# Fitting a helical minibinder to a TenpIN family toxin

A surface that mixes charged side chains with exposed hydrophobic ones poses an awkward chemical problem. A partner must cover the nonpolar groups while compensating any charge that it strips of water. The site studied here, on a TenpIN family toxin from a type III toxin-antitoxin system, is such a surface: loops and helices rich in lysine and arginine, interspersed with leucine, proline and aromatic rings.

Target sequence: MKNFNDFVILHLTQQFYSDYPLSDYPQILRKDKRPYTVFTVKIDGIDFAIPFRSHIKHNHAFITDNRNPEDKCGLDYTKAVVITNQKYIDYQSQPRLRSHEHNVLKGNESKIIGGFKSYLNRYKRAAKRPDVERNKQFCKFSALQYFHKELKIEVS

Starting binder, 90 residues: MMSEEEREELEALEEDAILVVMSVLNLQKQIARERGEPEAFDEDVADFKFRRILRAMRRARNKKEFKRRAIKAAEELDPDLARELRRLLQ

Structure prediction before any mutation:
Amino acid sequence: MKNFNDFVILHLTQQFYSDYPLSDYPQILRKDKRPYTVFTVKIDGIDFAIPFRSHIKHNHAFITDNRNPEDKCGLDYTKAVVITNQKYIDYQSQPRLRSHEHNVLKGNESKIIGGFKSYLNRYKRAAKRPDVERNKQFCKFSALQYFHKELKIEVS
Amino acid sequence: MMSEEEREELEALEEDAILVVMSVLNLQKQIARERGEPEAFDEDVADFKFRRILRAMRRARNKKEFKRRAIKAAEELDPDLARELRRLLQ
Repeated sequence: MKNFNDFVILHLTQQFYSDYPLSDYPQILRKDKRPYTVFTVKIDGIDFAIPFRSHIKHNHAFITDNRNPEDKCGLDYTKAVVITNQKYIDYQSQPRLRSHEHNVLKGNESKIIGGFKSYLNRYKRAAKRPDVERNKQFCKFSALQYFHKELKIEVS
Repeated sequence: MMSEEEREELEALEEDAILVVMSVLNLQKQIARERGEPEAFDEDVADFKFRRILRAMRRARNKKEFKRRAIKAAEELDPDLARELRRLLQ
């Protein structure tokens, strides 16, 4: 089994949120007084952080807890960010997850990574045709819009 | 009678609209928190707005009706939602 033990459940640092203020980056999630817990993953040499959140009502996510159907919790792909500097990851953090959520993540790393790769590919396709309003809106409501340089989306 | 292609188009439009509505409501929540006024955003009111718009969308039988129903519901509830849904559905 290829175990993706290089994924880590961590917090982002306060420096990340200082460098990406809400006024300039409205689609990046932040919590009052605490950072979001993130699932970190590397794809094609790019480091991503996918946040855990509650109240997920769209399908661009990996759900870790749906025991309350009105409050689904999980990894929201639409709020994933690119980590451009190691200073943005708090490697000493030990975020608390409930045992159920930790076990769901551990058993499903490949599904999470595959689902996020599919989301990333869909985002890239939408970004190539921003003249189509549906694509423009899809990109507008994704945190990936702030990372086009890193994603090599500036195309001719 | 609605073709399979038309049904798939409505399902895709609903998926996109759900993302827009949820994203707008989340932004309103984050702005309230940033301003130090978290109670200016009411979770129950936001959930009511979401459910009302979702119900309107799911009653539509074609794309034109979908646009009309979704936008009308949003206009009655929240101008930010109405604006962003009009942009999506134009």

All structures were models, and every gain, loss or preservation of binding was judged by computation rather than measured. Each mutant was made from, and compared with, the best design up to that point, called the parent.

## Q90M

For the Q90M variant, the predicted affinity declined. Q90, the binder's last residue, had rested against target E133, whereas methionine kept no lasting contact. A thioether is a poor partner for a carboxylate, which probably explains why the amide served better. Q90 was retained.

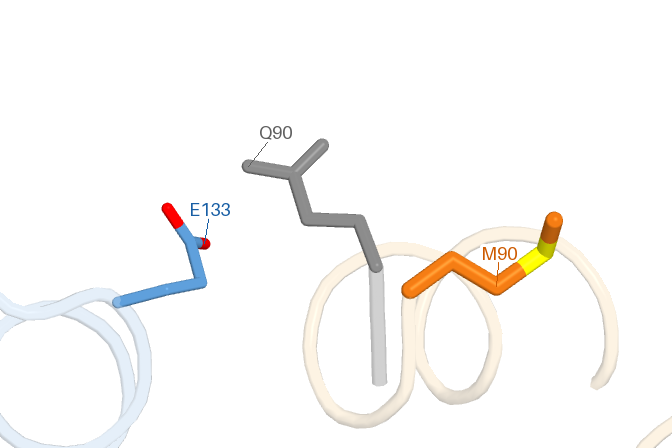
Q90M beside target E133, with the old side chain gray, the new one orange and target residues blue. These views use one predicted model apiece and draw its polar contacts as dashes; the text goes by what most predictions agree on, which may be fewer bonds.

## Q30I

The binder with Q30I was predicted to underperform the parent by a wide margin. From helix 1, Q30 had lain against target L22 and L29 and hydrogen-bonded to the backbone of P26, I28 and R30. The mutant could not be placed reliably on the target. Isoleucine's side chain cannot form hydrogen bonds, so it presumably left that loop's backbone unsatisfied. It was discarded.

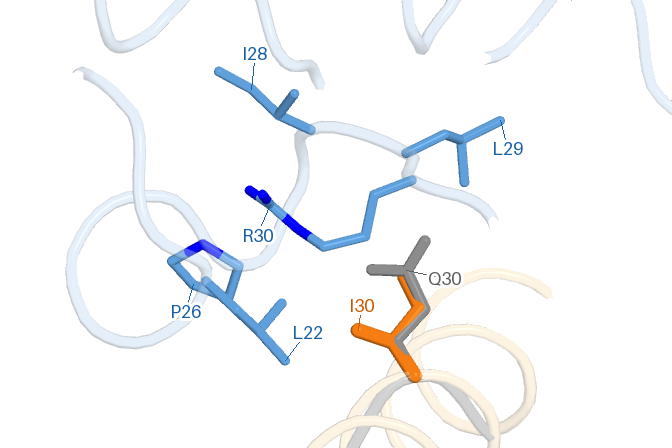
Q30I laid onto the parent's pose, with target L22, P26, I28, L29 and R30.

## D16S

With D16S, modelled binding worsened sharply. D16, in helix 1, had formed a salt bridge with target R134, and the serine mutant had no dependable binding mode. Serine is both uncharged and short, and either property could have cost it the arginine. The parent stood.

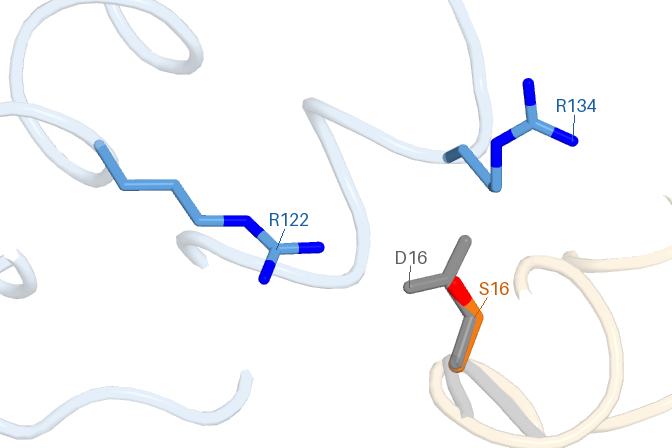
D16S with target R122 and R134.

## R33Y/R51V/E84K

Here R33Y/R51V/E84K greatly lowered predicted binding. Binder R33, in helix 1, had only grazed target R30, K31 and D32, but R51 in helix 2 had paired with target E70, and E84 in helix 4 with K140 while also touching F141. The mutant's placement was uncertain. Removing both ion pairs and setting a lysine beside K140 was plausibly harmful, though the blame could not be divided. None was kept.

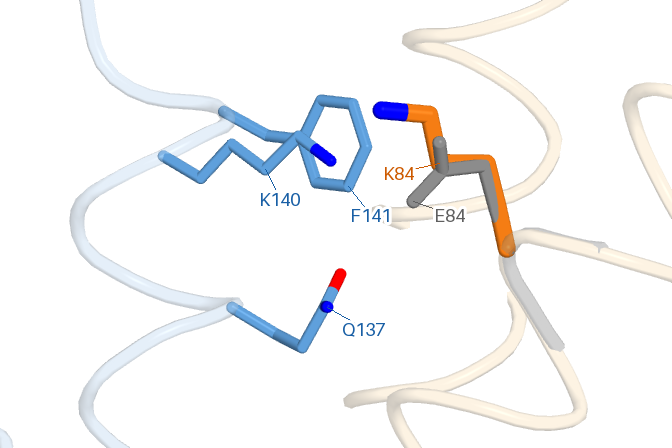
E84K laid onto the parent's pose, with target Q137, K140 and F141.

## L27I/F50Q/R87E

For the L27I/F50Q/R87E variant, the computed affinity improved. Binder position 27, in helix 1, still touched target P26, and position 50, in helix 2, still touched K57. The conspicuous change was in helix 4, where R87 had faced the like charge of target K140. E87 formed a salt bridge with that lysine and a hydrogen bond to Q137, although it lay near the acidic E133.

Elsewhere, binder N26 lost its hydrogen bond to target R53, and Q30 its bond to the I28 backbone. Turning repulsion into attraction is an appealing explanation for the net gain, but R87E was never tested alone. This mutant became the parent.

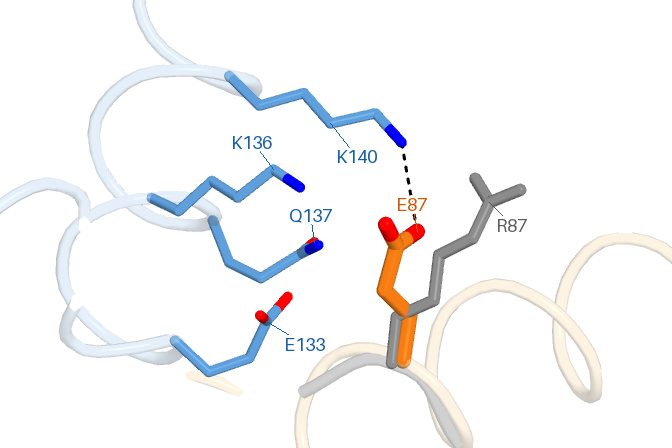
R87E with target E133, K136, Q137 and K140.

## A12E/E84Q/E87M

The binder with A12E/E84Q/E87M fell far short of the parent in predicted binding, and no trustworthy complex emerged. A12, in helix 1, had been only marginally in contact with target R134, while E84 and E87 had both paired with K140. Depriving that lysine of its acidic partners was a likely cause, although E12 may have contributed. The replacements were dropped.

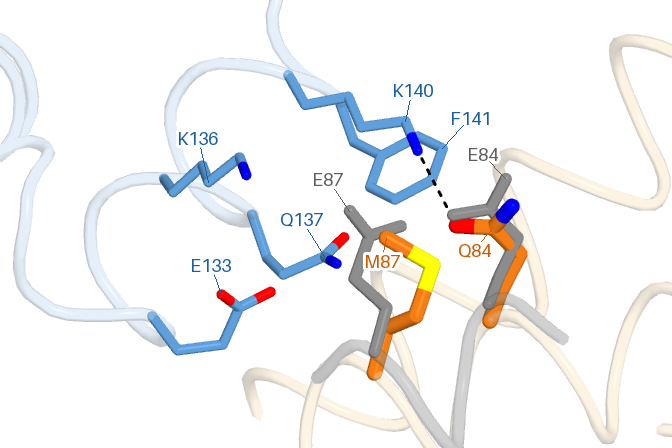
E87M and E84Q with target E133, K136, Q137, K140 and F141.

## N26Q

With N26Q, modelled binding improved. In the parent, this helix 1 asparagine scarcely reached target L29 and R53. Glutamine settled against L29 and hydrogen-bonded to R53. One extra methylene apparently carried the same amide far enough to be useful while adding a little nonpolar surface. Q26 was carried forward.

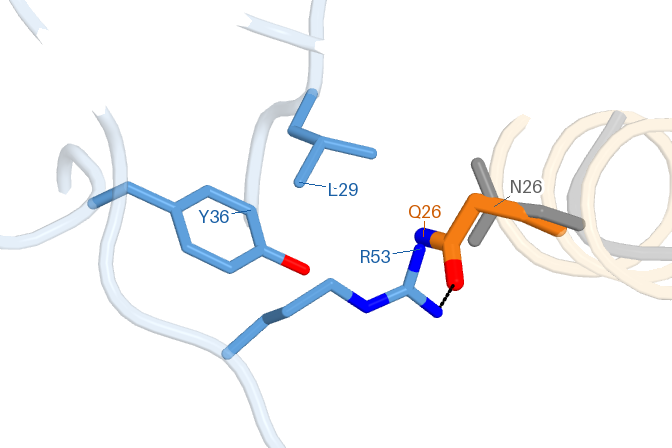
N26Q with target L29, Y36 and R53.

## R33Q

Here R33Q kept predicted binding about steady. In this parent, binder R33 leaned on target D32, whereas glutamine merely brushed R30, K31 and D32. The arginine had made no salt bridge there, and its contact seemed dispensable. The parent was unchanged.

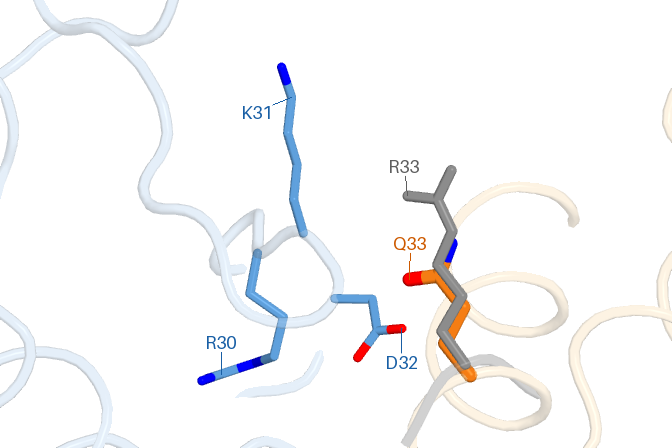
R33Q with target R30, K31 and D32.

## D16Q/I27V/Q50W

For the D16Q/I27V/Q50W variant, the expected affinity held roughly steady. Q16 gave up the salt bridge but stayed against target R134, V27 still met P26, and W50 covered K57, which Q50 had by now only skimmed. Binder R51 gained a salt bridge with target E70, while E15 lost a hydrogen bond to N59.

Gains and losses may have cancelled. Still, the contrast with D16S suggested that position 16 could do without a charge, at least in this company, if it still reached R134. The mutant was not adopted.

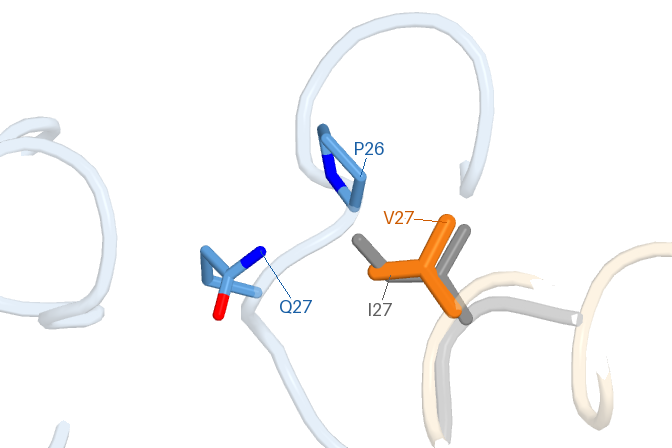
I27V with target P26 and Q27.

## L19E

The binder with L19E was predicted to bind far less well than the parent. L19, in helix 1, had nestled among target H58, T78 and F141, and with glutamate the model found no convincing arrangement. Burying a carboxylate there would cost its hydration without supplying a clear countercharge, a probable reason for the loss. Leucine stayed.

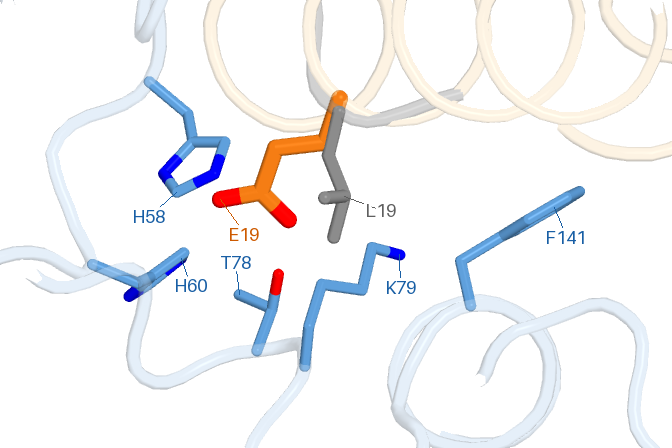
L19E laid onto the parent's pose, with target H58, H60, T78, K79 and F141.

## D16S/V24Y/Q30N

With D16S/V24Y/Q30N, computed binding worsened greatly, and the binder's position became unreliable. All these replacements lay in helix 1, where D16 had paired with target R134, V24 had touched F141, and Q30 had met L22 and the R30 backbone. Tyrosine may have been too bulky and asparagine too short, but D16S had already been very damaging alone, so neither could be judged. The set was discarded.

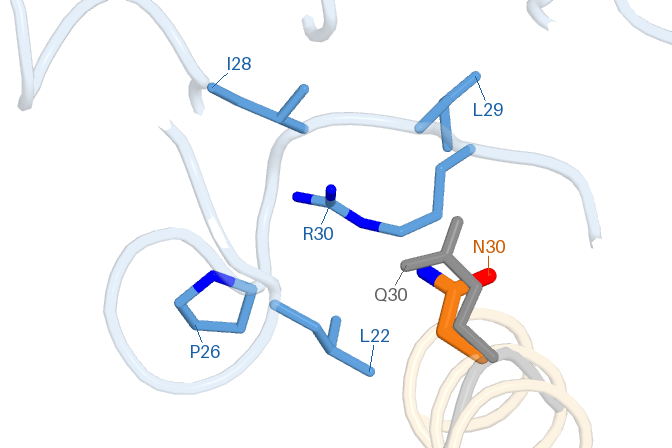
Q30N laid onto the parent's pose, with target L22, P26, I28, L29 and R30.

## M22D/Q50F

Here M22D/Q50F raised predicted binding. M22, in helix 1, had lain along target I56, K57 and H58. Aspartate gave up I56 but kept the others, formed a salt bridge with R53 and hydrogen-bonded to the K57 backbone, despite the nearby like charge of target D76. The restored F50 lay against K57, where a ring can cover the lysine's hydrocarbon stem.

Binder E15 also gained a salt bridge with target R122, and L19 extended its contacts to H60 and F138. Binder S23 lost a hydrogen bond to K79, and V24 left F141. Specific polar pairing at position 22 may have outweighed methionine's nonpolar contact, but the credit belonged to the replacements jointly. Both entered the parent.

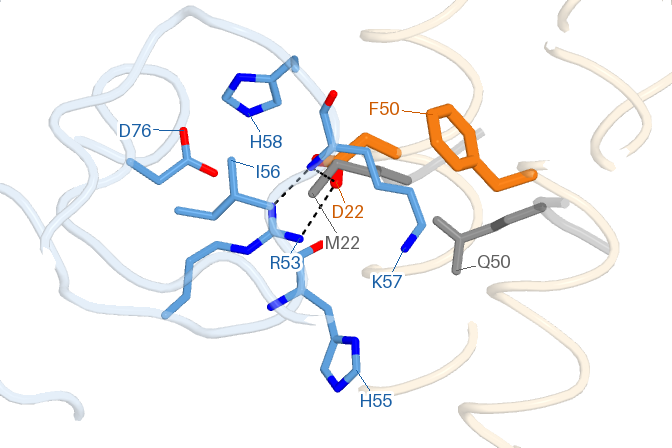
M22D and Q50F with target R53, H55, I56, K57, H58 and D76.

## I27M

For the I27M variant, the modelled affinity was essentially unchanged. Isoleucine had sat against target P26, whereas methionine only skimmed P26 and Q27. Binder V24 regained F141, E43 lost a hydrogen bond to H55, and E87 was no longer close to E133. A snug fit at position 27 appeared to matter little, and I27 remained.

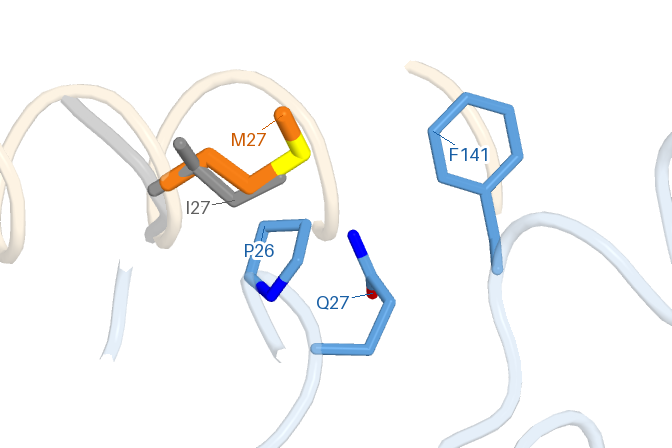
I27M with target P26, Q27 and F141.

## E34D/F50Y

The binder with E34D/F50Y approximately matched the parent in predicted binding. The shorter acid at position 34 in helix 1 still touched target L22, and tyrosine met K57 as phenylalanine had. Binder V24 regained F141, and Q30 its bond to the P26 backbone. These conservative replacements brought no net advantage and were not kept.

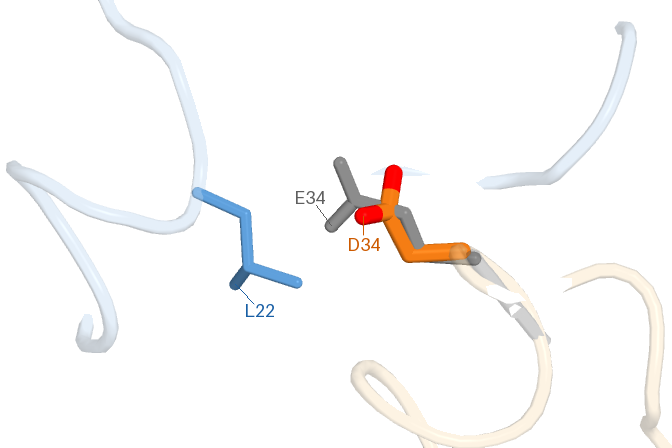
E34D beside target L22.

## I27L

With I27L, computed binding held. Leucine touched target P26 just as isoleucine had, and binder S23 recovered its hydrogen bond to K79. This neutral reversion suggested that L27I had contributed little to the earlier gain, although the background had since changed. The parent kept I27.

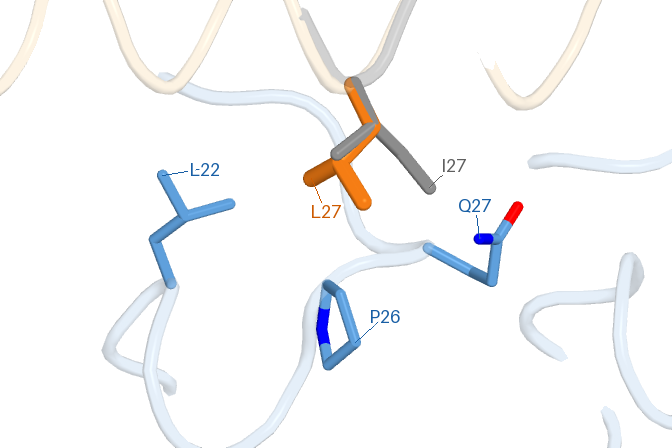
I27L with target L22, P26 and Q27.

## D22S/E43D/K67L

Here D22S/E43D/K67L lowered predicted binding. S22 still touched target K57 but lost the R53 salt bridge, the backbone hydrogen bond and the H58 contact. Shortening E43, in helix 2, removed its hydrogen bond and contact with target H55. Position 67, in helix 3, had no persistent target contact before or after.

Binder L19 also withdrew from H60 and F138. Regained contacts from V24, Q26 and Q30 evidently did not compensate. The result was consistent with a useful role for D22, without separating it from the other replacements. The parent stood.

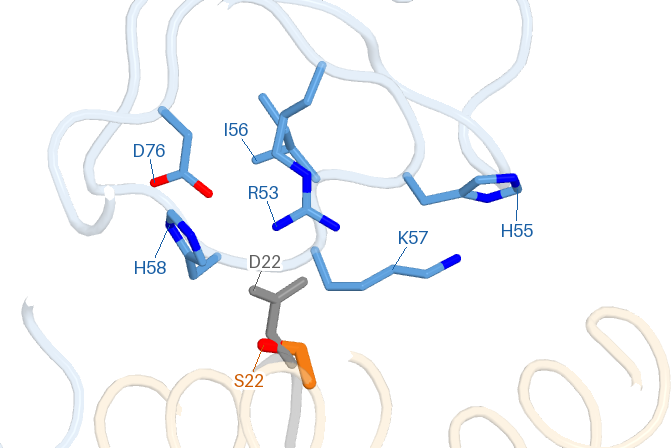
D22S with target R53, H55, I56, K57, H58 and D76.

## L13E/I18Y/E84I

For the L13E/I18Y/E84I variant, the predicted affinity declined steeply. In helix 1, E13 lost leucine's faint contact with target R134, and Y18 kept H58 but lost isoleucine's contact with K57. I84 still touched F141 but could not pair with K140, and binder E87 lost its salt bridge to that lysine too. Binder D47 gained a hydrogen bond to H55. An unpartnered K140 was again a plausible, though unisolated, cause. The mutant was set aside.

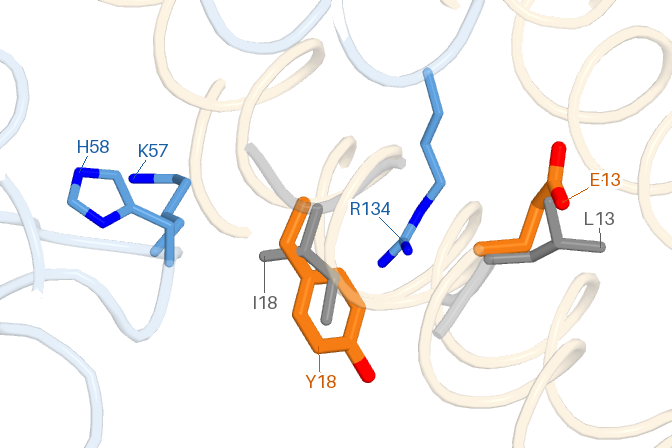
I18Y and L13E with target K57, H58 and R134.

## The resulting design

The best design overall was the M22D/Q50F mutant. It differed from the start by M22D/N26Q/L27I/R87E, with position 50 back at phenylalanine. Its predicted binding was far better than that of the starting binder, and its interface was modelled with confidence.

Final sequence: MMSEEEREELEALEEDAILVVDSVLQIQKQIARERGEPEAFDEDVADFKFRRILRAMRRARNKKEFKRRAIKAAEELDPDLARELRELLQ

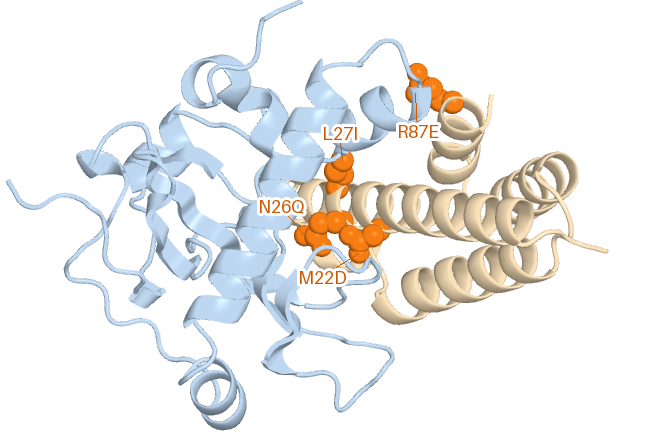
The final complex, with the target pale blue, the binder pale orange and side chains that differ from the start shown as orange spheres.

## What the target asks of a binder

The predictions favored a nonpolar core on helix 1 bordered by well-placed polar groups. Binder L19 sat among target H58, H60, T78, F138 and F141, supported by I18 and V20. Glutamine suited position 26, reaching target L29 and R53, and position 30, where its amide met the backbone of the loop around R30.

Acids were favored opposite the target's basic residues: binder D22 at R53, D16 at R134, and E84 and E87 at K140. Evidence for positions 22, 84 and 87 came only from combined replacements, and glutamine was tolerated at 16 in one combination. Position 90 preferred glutamine to methionine beside target E133.

There was latitude at position 27, which accepted several nonpolar side chains, at 50, which accepted different aromatic rings against target K57, and at 33 and 34. The models argued against a charge at 19, a nonpolar replacement at 30, a side chain as small as serine at 16, and any combination that left target K140 without an acidic partner.